A surface where carboxylates and amides surround a small hydrophobic patch poses a chemical problem: a binder must cover the nonpolar atoms without stranding the polar ones away from water or a partner. An antibody Fv faced such a site on the putative Se/S carrier protein-like domain-containing protein from Bacillota.

Target sequence: MNKQEYLIITFHSLDDAMDLDAKQTISMQGRLIPKPSVIDAGCGMCFSCQNKEMEKWKIFLEENQIHYEKIVKVVF

Starting antibody: VH: QVQLVQSGAEVKKPGASVKVSCKASGYNFTDYNMNWVRQAPRQGLEWMGMIGRSFGYTRYAQKFKDRVTMTRDTSTSTVYMELSSLRSEDTAVYYCARLNYLDIDDTDDYWGQGTLVTVSS VL: DIVMTQTPLSLSVTPGQPASISCRSSESLNKPGAKEFLYWYLHKPGQPPQLLIYLVSNRASGVPDRFSGSGSGTDFTLKISRVEAEDVGVYYCMQSTNSPITFGGGTKVEIK

Co-folded model of the target and the binder:
């Protein structure tokens, strides 16, 4: 099967994950997903970004006061 | 045209449960969270919790977490709020609301018409 | 939880005169370069709450320009430059910076 590259945001808590889910916009959108097994992170929920531009996501998260753990590119 | 239409008023006895429905139309139901807010007589607005767009997550205010359950049916675009072990202080108007959310110019709130729940002996 | 404290609890205003409502948060809602998720609502009996101001200072759709919001950090203000009969009701501030969403205790505005 062909693997694909994903841009994933991880969180310290479910509250933080839900905060992003509530604040996303059309240009900065995605979906909460269960944490992929390839990711070592604290919260069991992650955000799969539709837009793959990491720096735009960093700016967006800071502008909207969204707490997160890390943004990572992963293949699975 | 976004609309949130709630079920009708209810009269309940202490200790019973109530389930209020909120049917959404005019938008993609699974793209938005839904909030529940109530107002008791002579009291302010009080956020009870929400059901999330992703997987139907729920988050409840600490005050209600042991007695409230929020669910949804995506096939009918309907959200439900169930409050158990009712007390007289639960007498209130209950609102579902799609609060200011998403998109460049999406500045609007959408609220249901409210559902009066009266808890009396 | 972030506690939102409103003052005064009520206002009795002569028509055409200004009104000012204060909202103070228990924690700063401010971070430099970021949005502040502070909102103002008007709630009239028999109607759902109506959004007036979003993100501190922006008027919601259809809201007259006599309503203005200002503030930052922990201190926020709603001003009505000329109170009209239709402005009667209970005003609430609300924050959604952090979960849970919390409302202020309300300020009743009435005409004398």
């Amino acid at each position: 099967m062909n693997k694909q590259e994903y841009l994933i945001i991880t969180f310290h808590s479910l509250d933080d994950a839900m905060d992003l889910d509530a604040k996303q916009t059309i240009s900065m959108q995605g979906r909460l997903i269960p944490k992929p097994s390839v990711i070592d992170a604290g919260c069991g929920m992650c955000f799969s970004c539709q837009n793959k531009e990491m720096e735009k996501w960093k700016i967006f998260l800071e502008e909207n006061q969204i707490h997160y753990e890390k943004i990572v590119k992963v293949v699975f | 045209q976004v609309q949130l239409v709630q079920s009708g008023a209810e009269v309940k006895k202490p200790g019973a449960s109530v389930k209020v429905s909120c049917k959404a139309s005019g938008y993609n139901f699974t793209d938005y969270n839904m909030n529940w807010v109530r107002q008791a007589p002579r009291q302010g607005l009080e956020w009870m919790g929400m059901i999330g767009r992703s997987f139907g997550y729920t988050r409840y205010a600490q005050k209600f977490k042991d007695r409230v359950t929020m669910t949804r049916d995506t096939s009918t675009s309907t959200v439900y709020m169930e409050l158990s072990s009712l007390r007289s202080e639960d007498t209130a108007v209950y609102y579902c609301a799609r609060l200011n959310y998403l998109d460049i110019d999406d500045t609007d709130d959408y609220w249901g018409q409210g559902t009066l729940v009266t808890v009396s002996s | 939880d972030i506690v939102m404290t409103q003052t005064p609890l009520s206002l009795s205003v002569t028509p055409g005169q200004p009104a000012s409502i204060s909202c103070r948060s228990s924690e700063s809602l401010n971070k430099p370069g970021a949005k502040e998720f502070l909102y103002w609502y008007l709630h009239k009996p028999g109607q759902p709450p109506q959004l007036l101001i979003y993100l501190v200072s922006n008027r919601a759709s259809g809201v007259p320009d006599r309503f203005s919001g200002s503030g930052s950090g922990t201190d926020f203000t709603l001003k009505i430059s000329r109170v009209e009969a239709e402005d009667v009701g209970v005003y609430y501030c609300m924050q959604s910076t952090n979960s849970p969403i919390t409302f202020g205790g309300g300020t009743k505005v009435e005409i004398k």

Every structure and binding effect described here was computed, not measured. Each candidate was made from the best design so far, called the baseline. Antibody residues are labelled heavy or light and numbered sequentially along each chain.

## Candidate 1

Y to K at heavy position 57 came with F to W at light position 37. The tyrosine had rested on target M18 and L32, the phenylalanine on target K23 and N64. Predicted affinity decreased relative to the baseline. No reliable pose emerged, but lysine's charge may have suited the hydrophobic patch poorly.

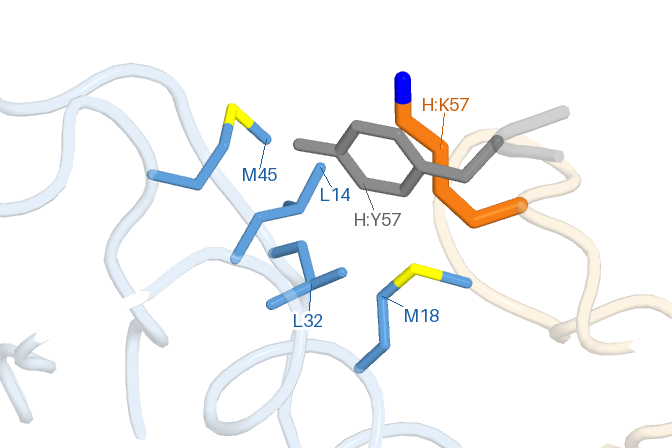
Heavy Y57 (gray) to K (orange), with target L14, M18, L32 and M45 (blue). Each close-up shows one of several predicted models, with close polar atoms joined by dashes; the text goes by what most predictions agree on, which may be fewer bonds.

## Candidate 2

S to A at heavy position 54 accompanied K to L at light position 35. The serine had hydrogen-bonded to target D21 and touched L32; the lysine had hydrogen-bonded to target E63, N64 and Q65. In our computational screen, the pair was predicted to weaken binding greatly. The geometry was uncertain, though both replacements removed polar side-chain groups.

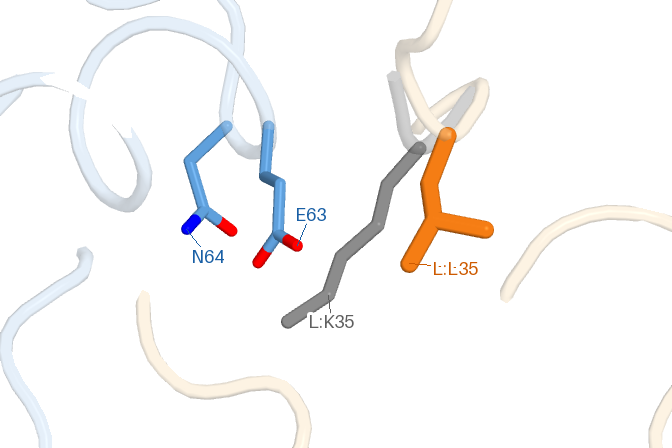
Light K35 to L, overlaid on the baseline pose beside target E63 and N64.

## Candidate 3

L to Q at heavy position 102 replaced a contact with target Q24, while K to H at light position 35 altered the partner of target N64. The pair seemed to leave predicted affinity lower. Histidine may have lacked lysine's reach, but no dependable model showed this.

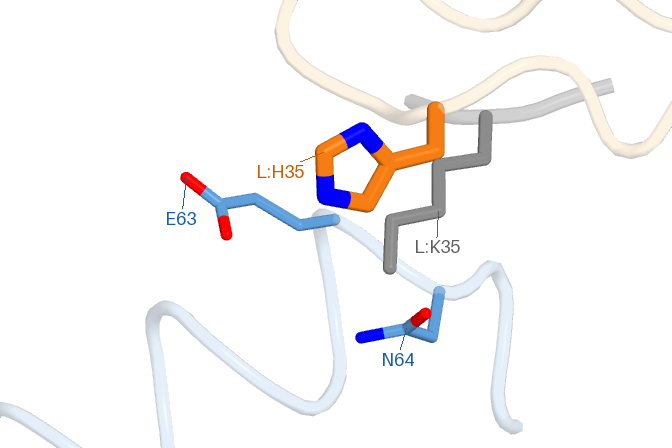
Light K35 to H near target E63 and N64.

## Candidate 4

F to I at heavy position 55 joined K to Q at light position 31. The ring had covered target L32, I33, P34 and M45; the lysine had touched target Q65. Here is what they did: they lowered predicted affinity. The new contacts were unclear, though isoleucine probably covered less surface.

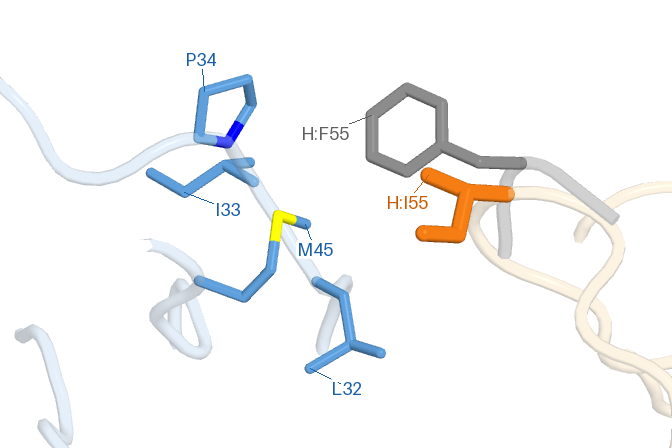
Heavy F55 to I near target L32, I33, P34 and M45.

## Candidate 5

R to Y at heavy position 53 stood alone. The arginine had formed a salt bridge with target D21 and a hydrogen bond with Q24, while lying near the target's positive R31. Predicted affinity decreased sharply relative to the baseline. The pose was unresolved, but losing those partners presumably outweighed any relief from repulsion.

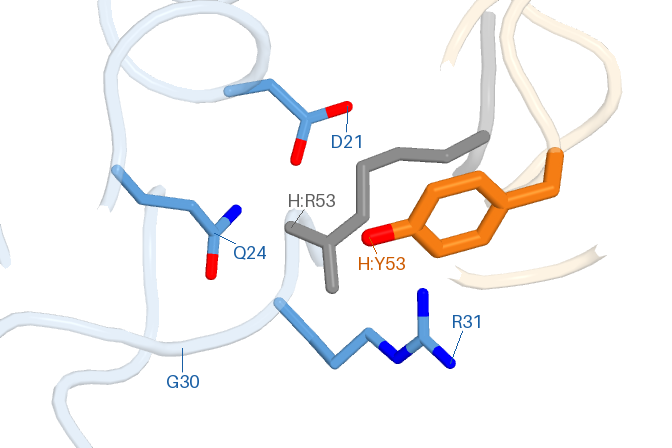
Heavy R53 to Y, overlaid on the baseline pose beside target D21, Q24, G30 and R31.

## Candidate 6

L to P at heavy position 102, against target Q24, came with A to G at light position 34, against target E63 and Q65. Our screen predicted weaker binding. No trustworthy structure resulted; proline restricts a backbone and glycine loosens it, so either could have disturbed its loop.

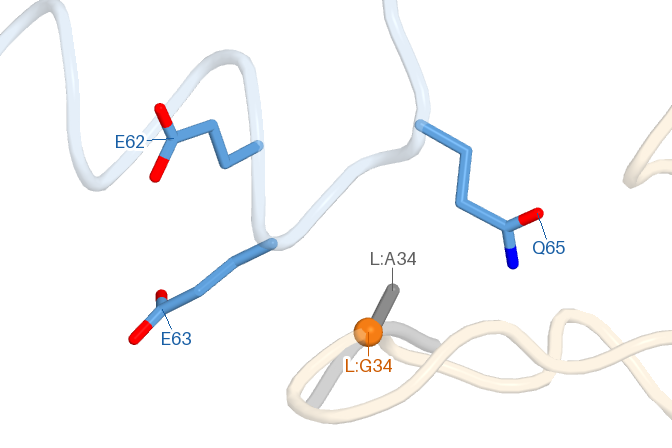
Light A34 to G near target E62, E63 and Q65.

## Candidate 7

The light chain received L to H at position 29 and F to Y at position 37. The leucine's backbone had hydrogen-bonded to target Q65, and the ring had lain against target K23 and N64. These mutations appeared to leave modelled affinity lower. Both added polarity, but the uncertain pose offered no explanation.

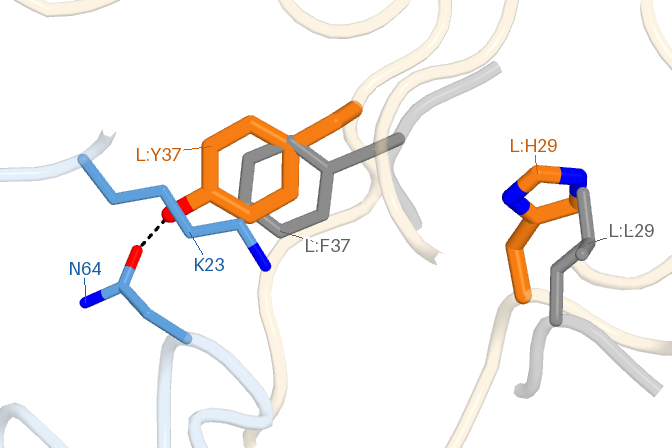
Light F37 to Y and L29 to H, with target K23 and N64.

## Candidate 8

S to G at light position 96 removed a side chain from a residue that only grazed target K23. Its predicted effect was to lower affinity. That faint contact did not explain the loss, and the variant could not be placed reliably; added loop flexibility was one possibility.

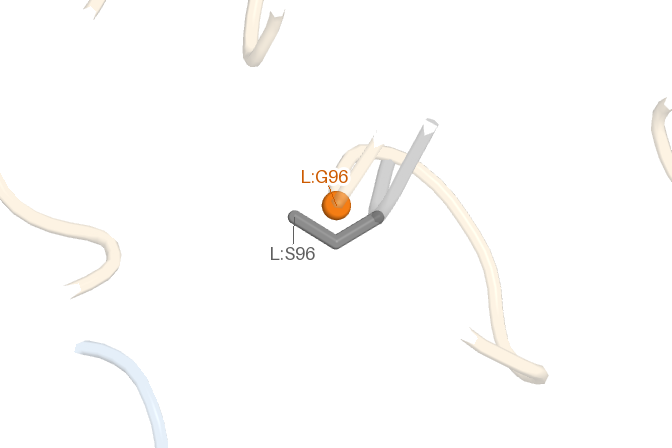
Light S96 to G, with no target residue close enough to draw.

## Candidate 9

Y to V at heavy position 57, over target M18 and L32, accompanied K to L at light position 31, against target Q65. Computed affinity fell far below the baseline. The contacts remained undefined; valine may have been too short, or the lysine may have mattered.

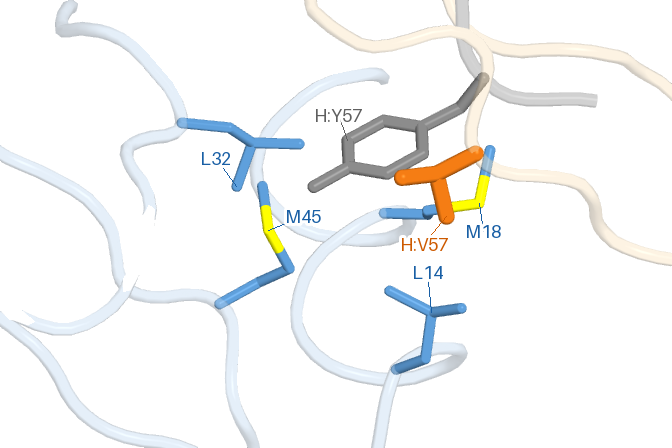
Heavy Y57 to V near target L14, M18, L32 and M45.

## Candidate 10

The heavy chain received Y to R at position 57, over target M18 and L32, and Y to I at position 101, which had brushed target Q24. The screen predicted much weaker binding. No firm pose was available, but charge beside the hydrophobic patch was again a plausible cost.

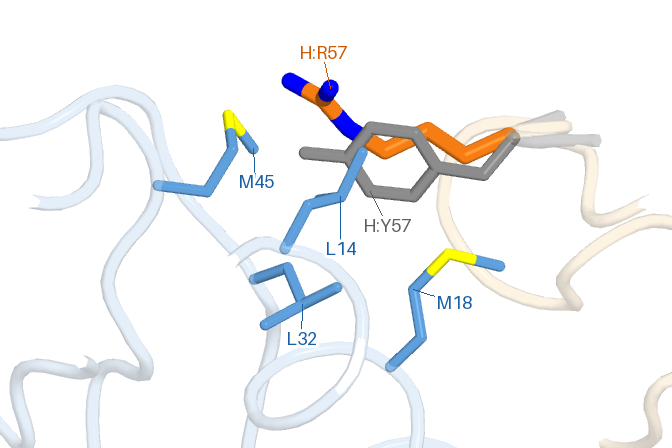
Heavy Y57 to R, overlaid on the baseline pose beside target L14, M18, L32 and M45.

## Candidate 11

L to E at heavy position 102, against target Q24, joined T to S at light position 97, which had skimmed target D19, K23 and Q65. Together they seemed to leave expected affinity lower. With the arrangement unsettled, repulsion between glutamate and this acidic site remained a guess.

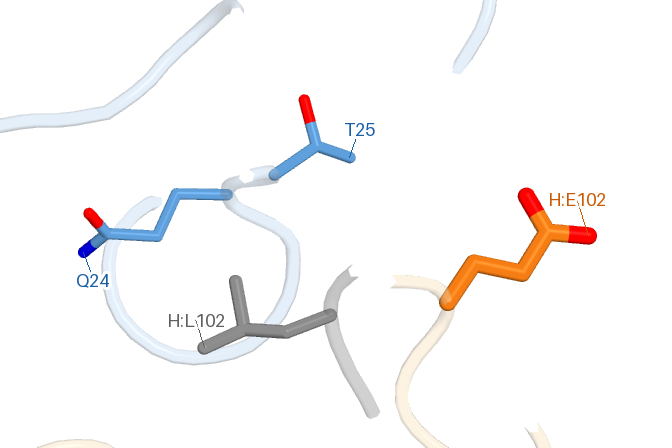
Heavy L102 to E, overlaid on the baseline pose beside target Q24 and T25.

## Candidate 12

L to S at heavy position 102 came with N to S at light position 30. The leucine had leaned on target Q24, while the asparagine had scarcely reached target Q65. Here is what the pair did: it raised predicted affinity, and both mutations entered the baseline.

Heavy S102 now touched target T25, and light S30 remained marginal. A small polar residue may have fitted this polar target loop better than leucine, glutamine, proline or glutamate, although none of these substitutions was tested alone.

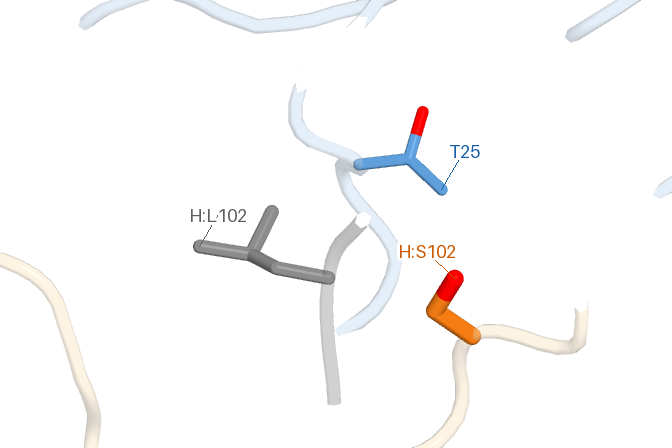
Heavy L102 to S near target T25, with the old binder overlaid on the new pose.

## Candidate 13

Y to N at heavy position 57 accompanied E to R at light position 36. The tyrosine now hydrogen-bonded to target D21 besides covering M18 and L32; the glutamate had no consistent target partner. Predicted affinity decreased relative to the baseline. The pose was doubtful, but asparagine probably offered too little nonpolar surface.

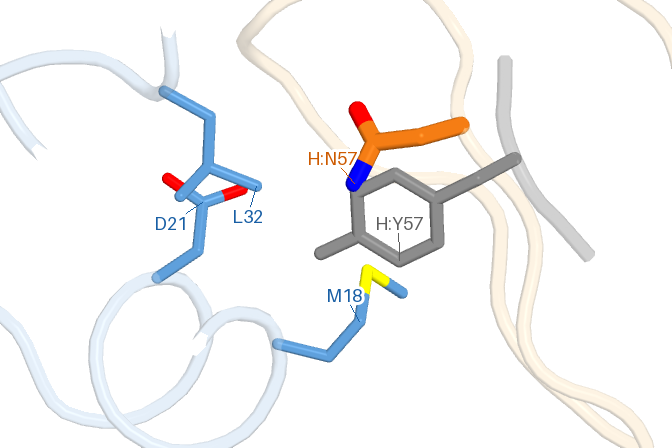
Heavy Y57 to N near target M18, D21 and L32.

## Candidate 14

R to H at heavy position 59 replaced an arginine that formed a salt bridge with target D15 and touched M18. Our screen predicted roughly unchanged binding, so arginine stayed. Histidine kept only the contact with target M18, suggesting that the salt bridge contributed little overall.

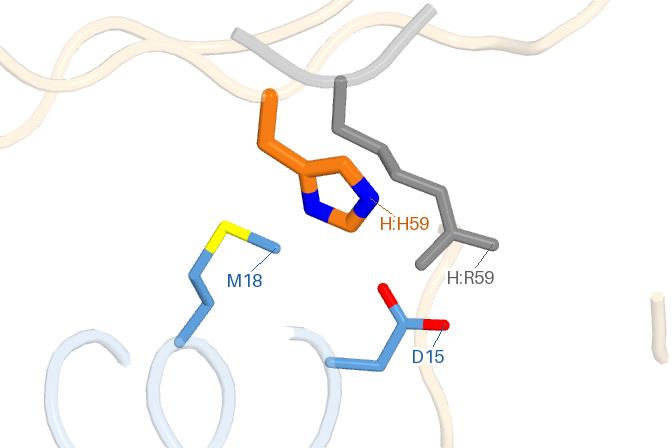
Heavy R59 to H near target D15 and M18.

## Candidate 15

The heavy chain received Y to W at position 57 and I to D at position 104. The tyrosine had engaged target M18, D21 and L32; the isoleucine had made no lasting target contact. The pair appeared to leave predicted affinity higher and was carried forward.

Heavy W57 lay against target M18, D21 and A22, preserving a hydrogen bond to D21. Heavy D104 touched target T25 and hydrogen-bonded to S27. Either the broader ring or the new loop contacts could have supplied the gain.

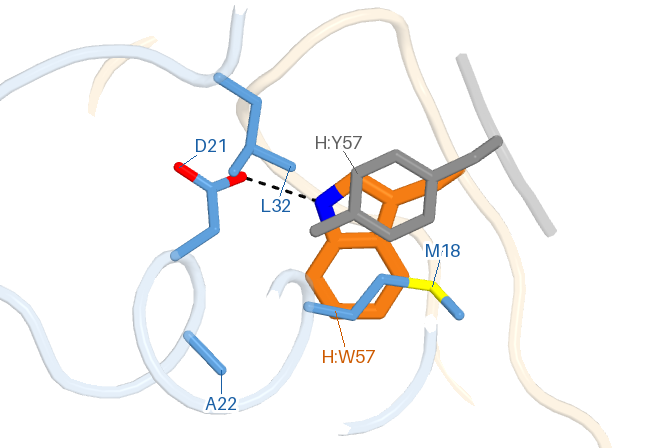
Heavy Y57 to W near target M18, D21, A22 and L32.

## Candidate 16

W to L at heavy position 57 removed the ring that touched target M18 and A22 and hydrogen-bonded to D21. Its predicted effect was to raise affinity, making this the baseline.

Leucine settled against target L14 and M18. Elsewhere, heavy R53 lost hydrogen bonds to target Q24 and the G30 backbone, and light T97 lost a backbone hydrogen bond to target K23. A better hydrophobic fit apparently outweighed these losses, perhaps because leucine reaches farther than valine without tryptophan's bulk.

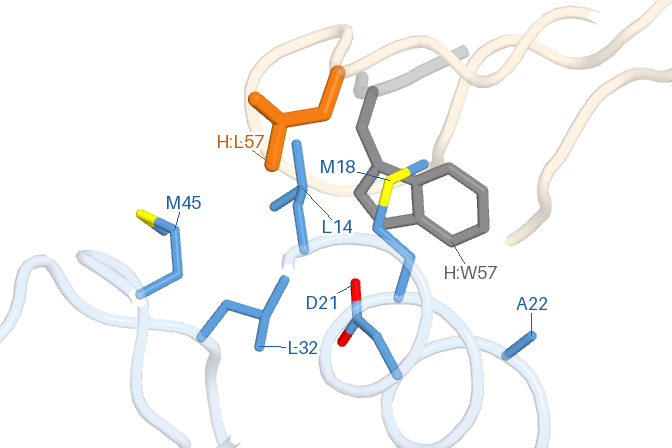
Heavy W57 to L near target L14, M18, D21, A22, L32 and M45.

## Candidate 17

R to Y at heavy position 53 joined N to G at light position 98. The arginine had rested against target D21 and Q24; the asparagine had grazed target H67. Predicted affinity decreased steeply relative to the baseline. Tyrosine hydrogen-bonded to target D21 and Q24, while glycine had no stable contact. As in candidate 5, a neutral ring probably could not replace arginine.

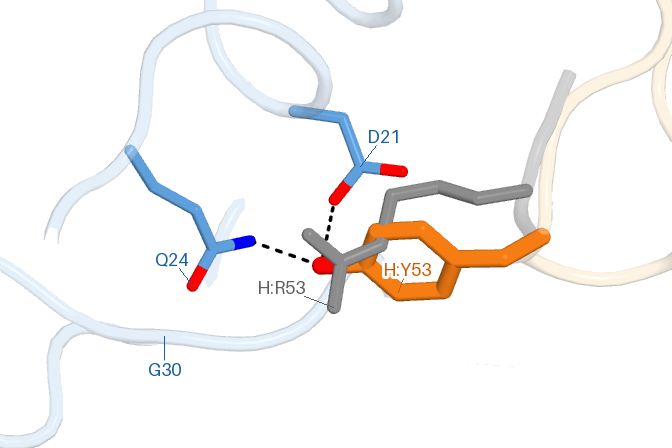
Heavy R53 to Y near target D21, Q24 and G30.

## What the predictions favored

Candidate 16 was the best design: VH: QVQLVQSGAEVKKPGASVKVSCKASGYNFTDYNMNWVRQAPRQGLEWMGMIGRSFGLTRYAQKFKDRVTMTRDTSTSTVYMELSSLRSEDTAVYYCARLNYSDDDDTDDYWGQGTLVTVSS VL: DIVMTQTPLSLSVTPGQPASISCRSSESLSKPGAKEFLYWYLHKPGQPPQLLIYLVSNRASGVPDRFSGSGSGTDFTLKISRVEAEDVGVYYCMQSTNSPITFGGGTKVEIK

It differed from the start by heavy L57, S102 and D104 and light S30. Its predicted binding was far better, with moderate confidence in the modelled interface.

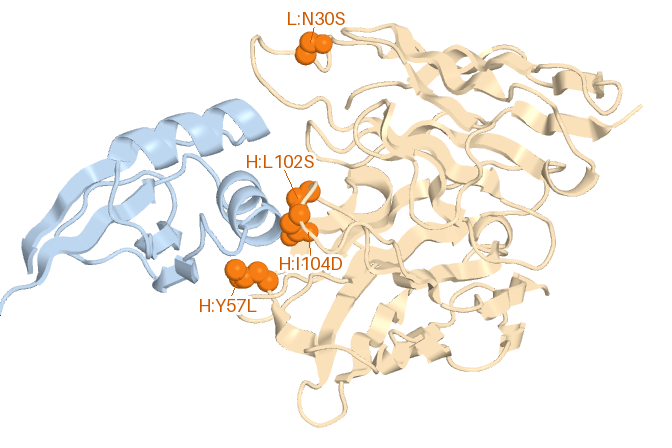
The final complex, with the target pale blue, the binder pale orange and side chains differing from the start as orange spheres.

The predictions favored hydrophobic cover bordered by polar partners. CDR-H2 supplied both: heavy L57 on target L14 and M18, aromatic heavy F55 on target L32 and M45, and heavy R53 and S54 beside target D21. Single mutations supported arginine over tyrosine at heavy 53 and leucine over tryptophan at heavy 57, while heavy 59 tolerated histidine.

Paired mutations gave less direct support for small polar residues at heavy 102 and 104, near the target loop around T25. They also favored keeping light K31, A34, K35 and F37, which together met target K23 and E63 to Q65.

The predictions argued against glycine at light 96 and, more tentatively, against charged or short side chains at heavy 57 and proline or long polar ones at heavy 102. On the hydrophobic patch, they preferred a well-fitting nonpolar side chain even at the cost of hydrogen bonds.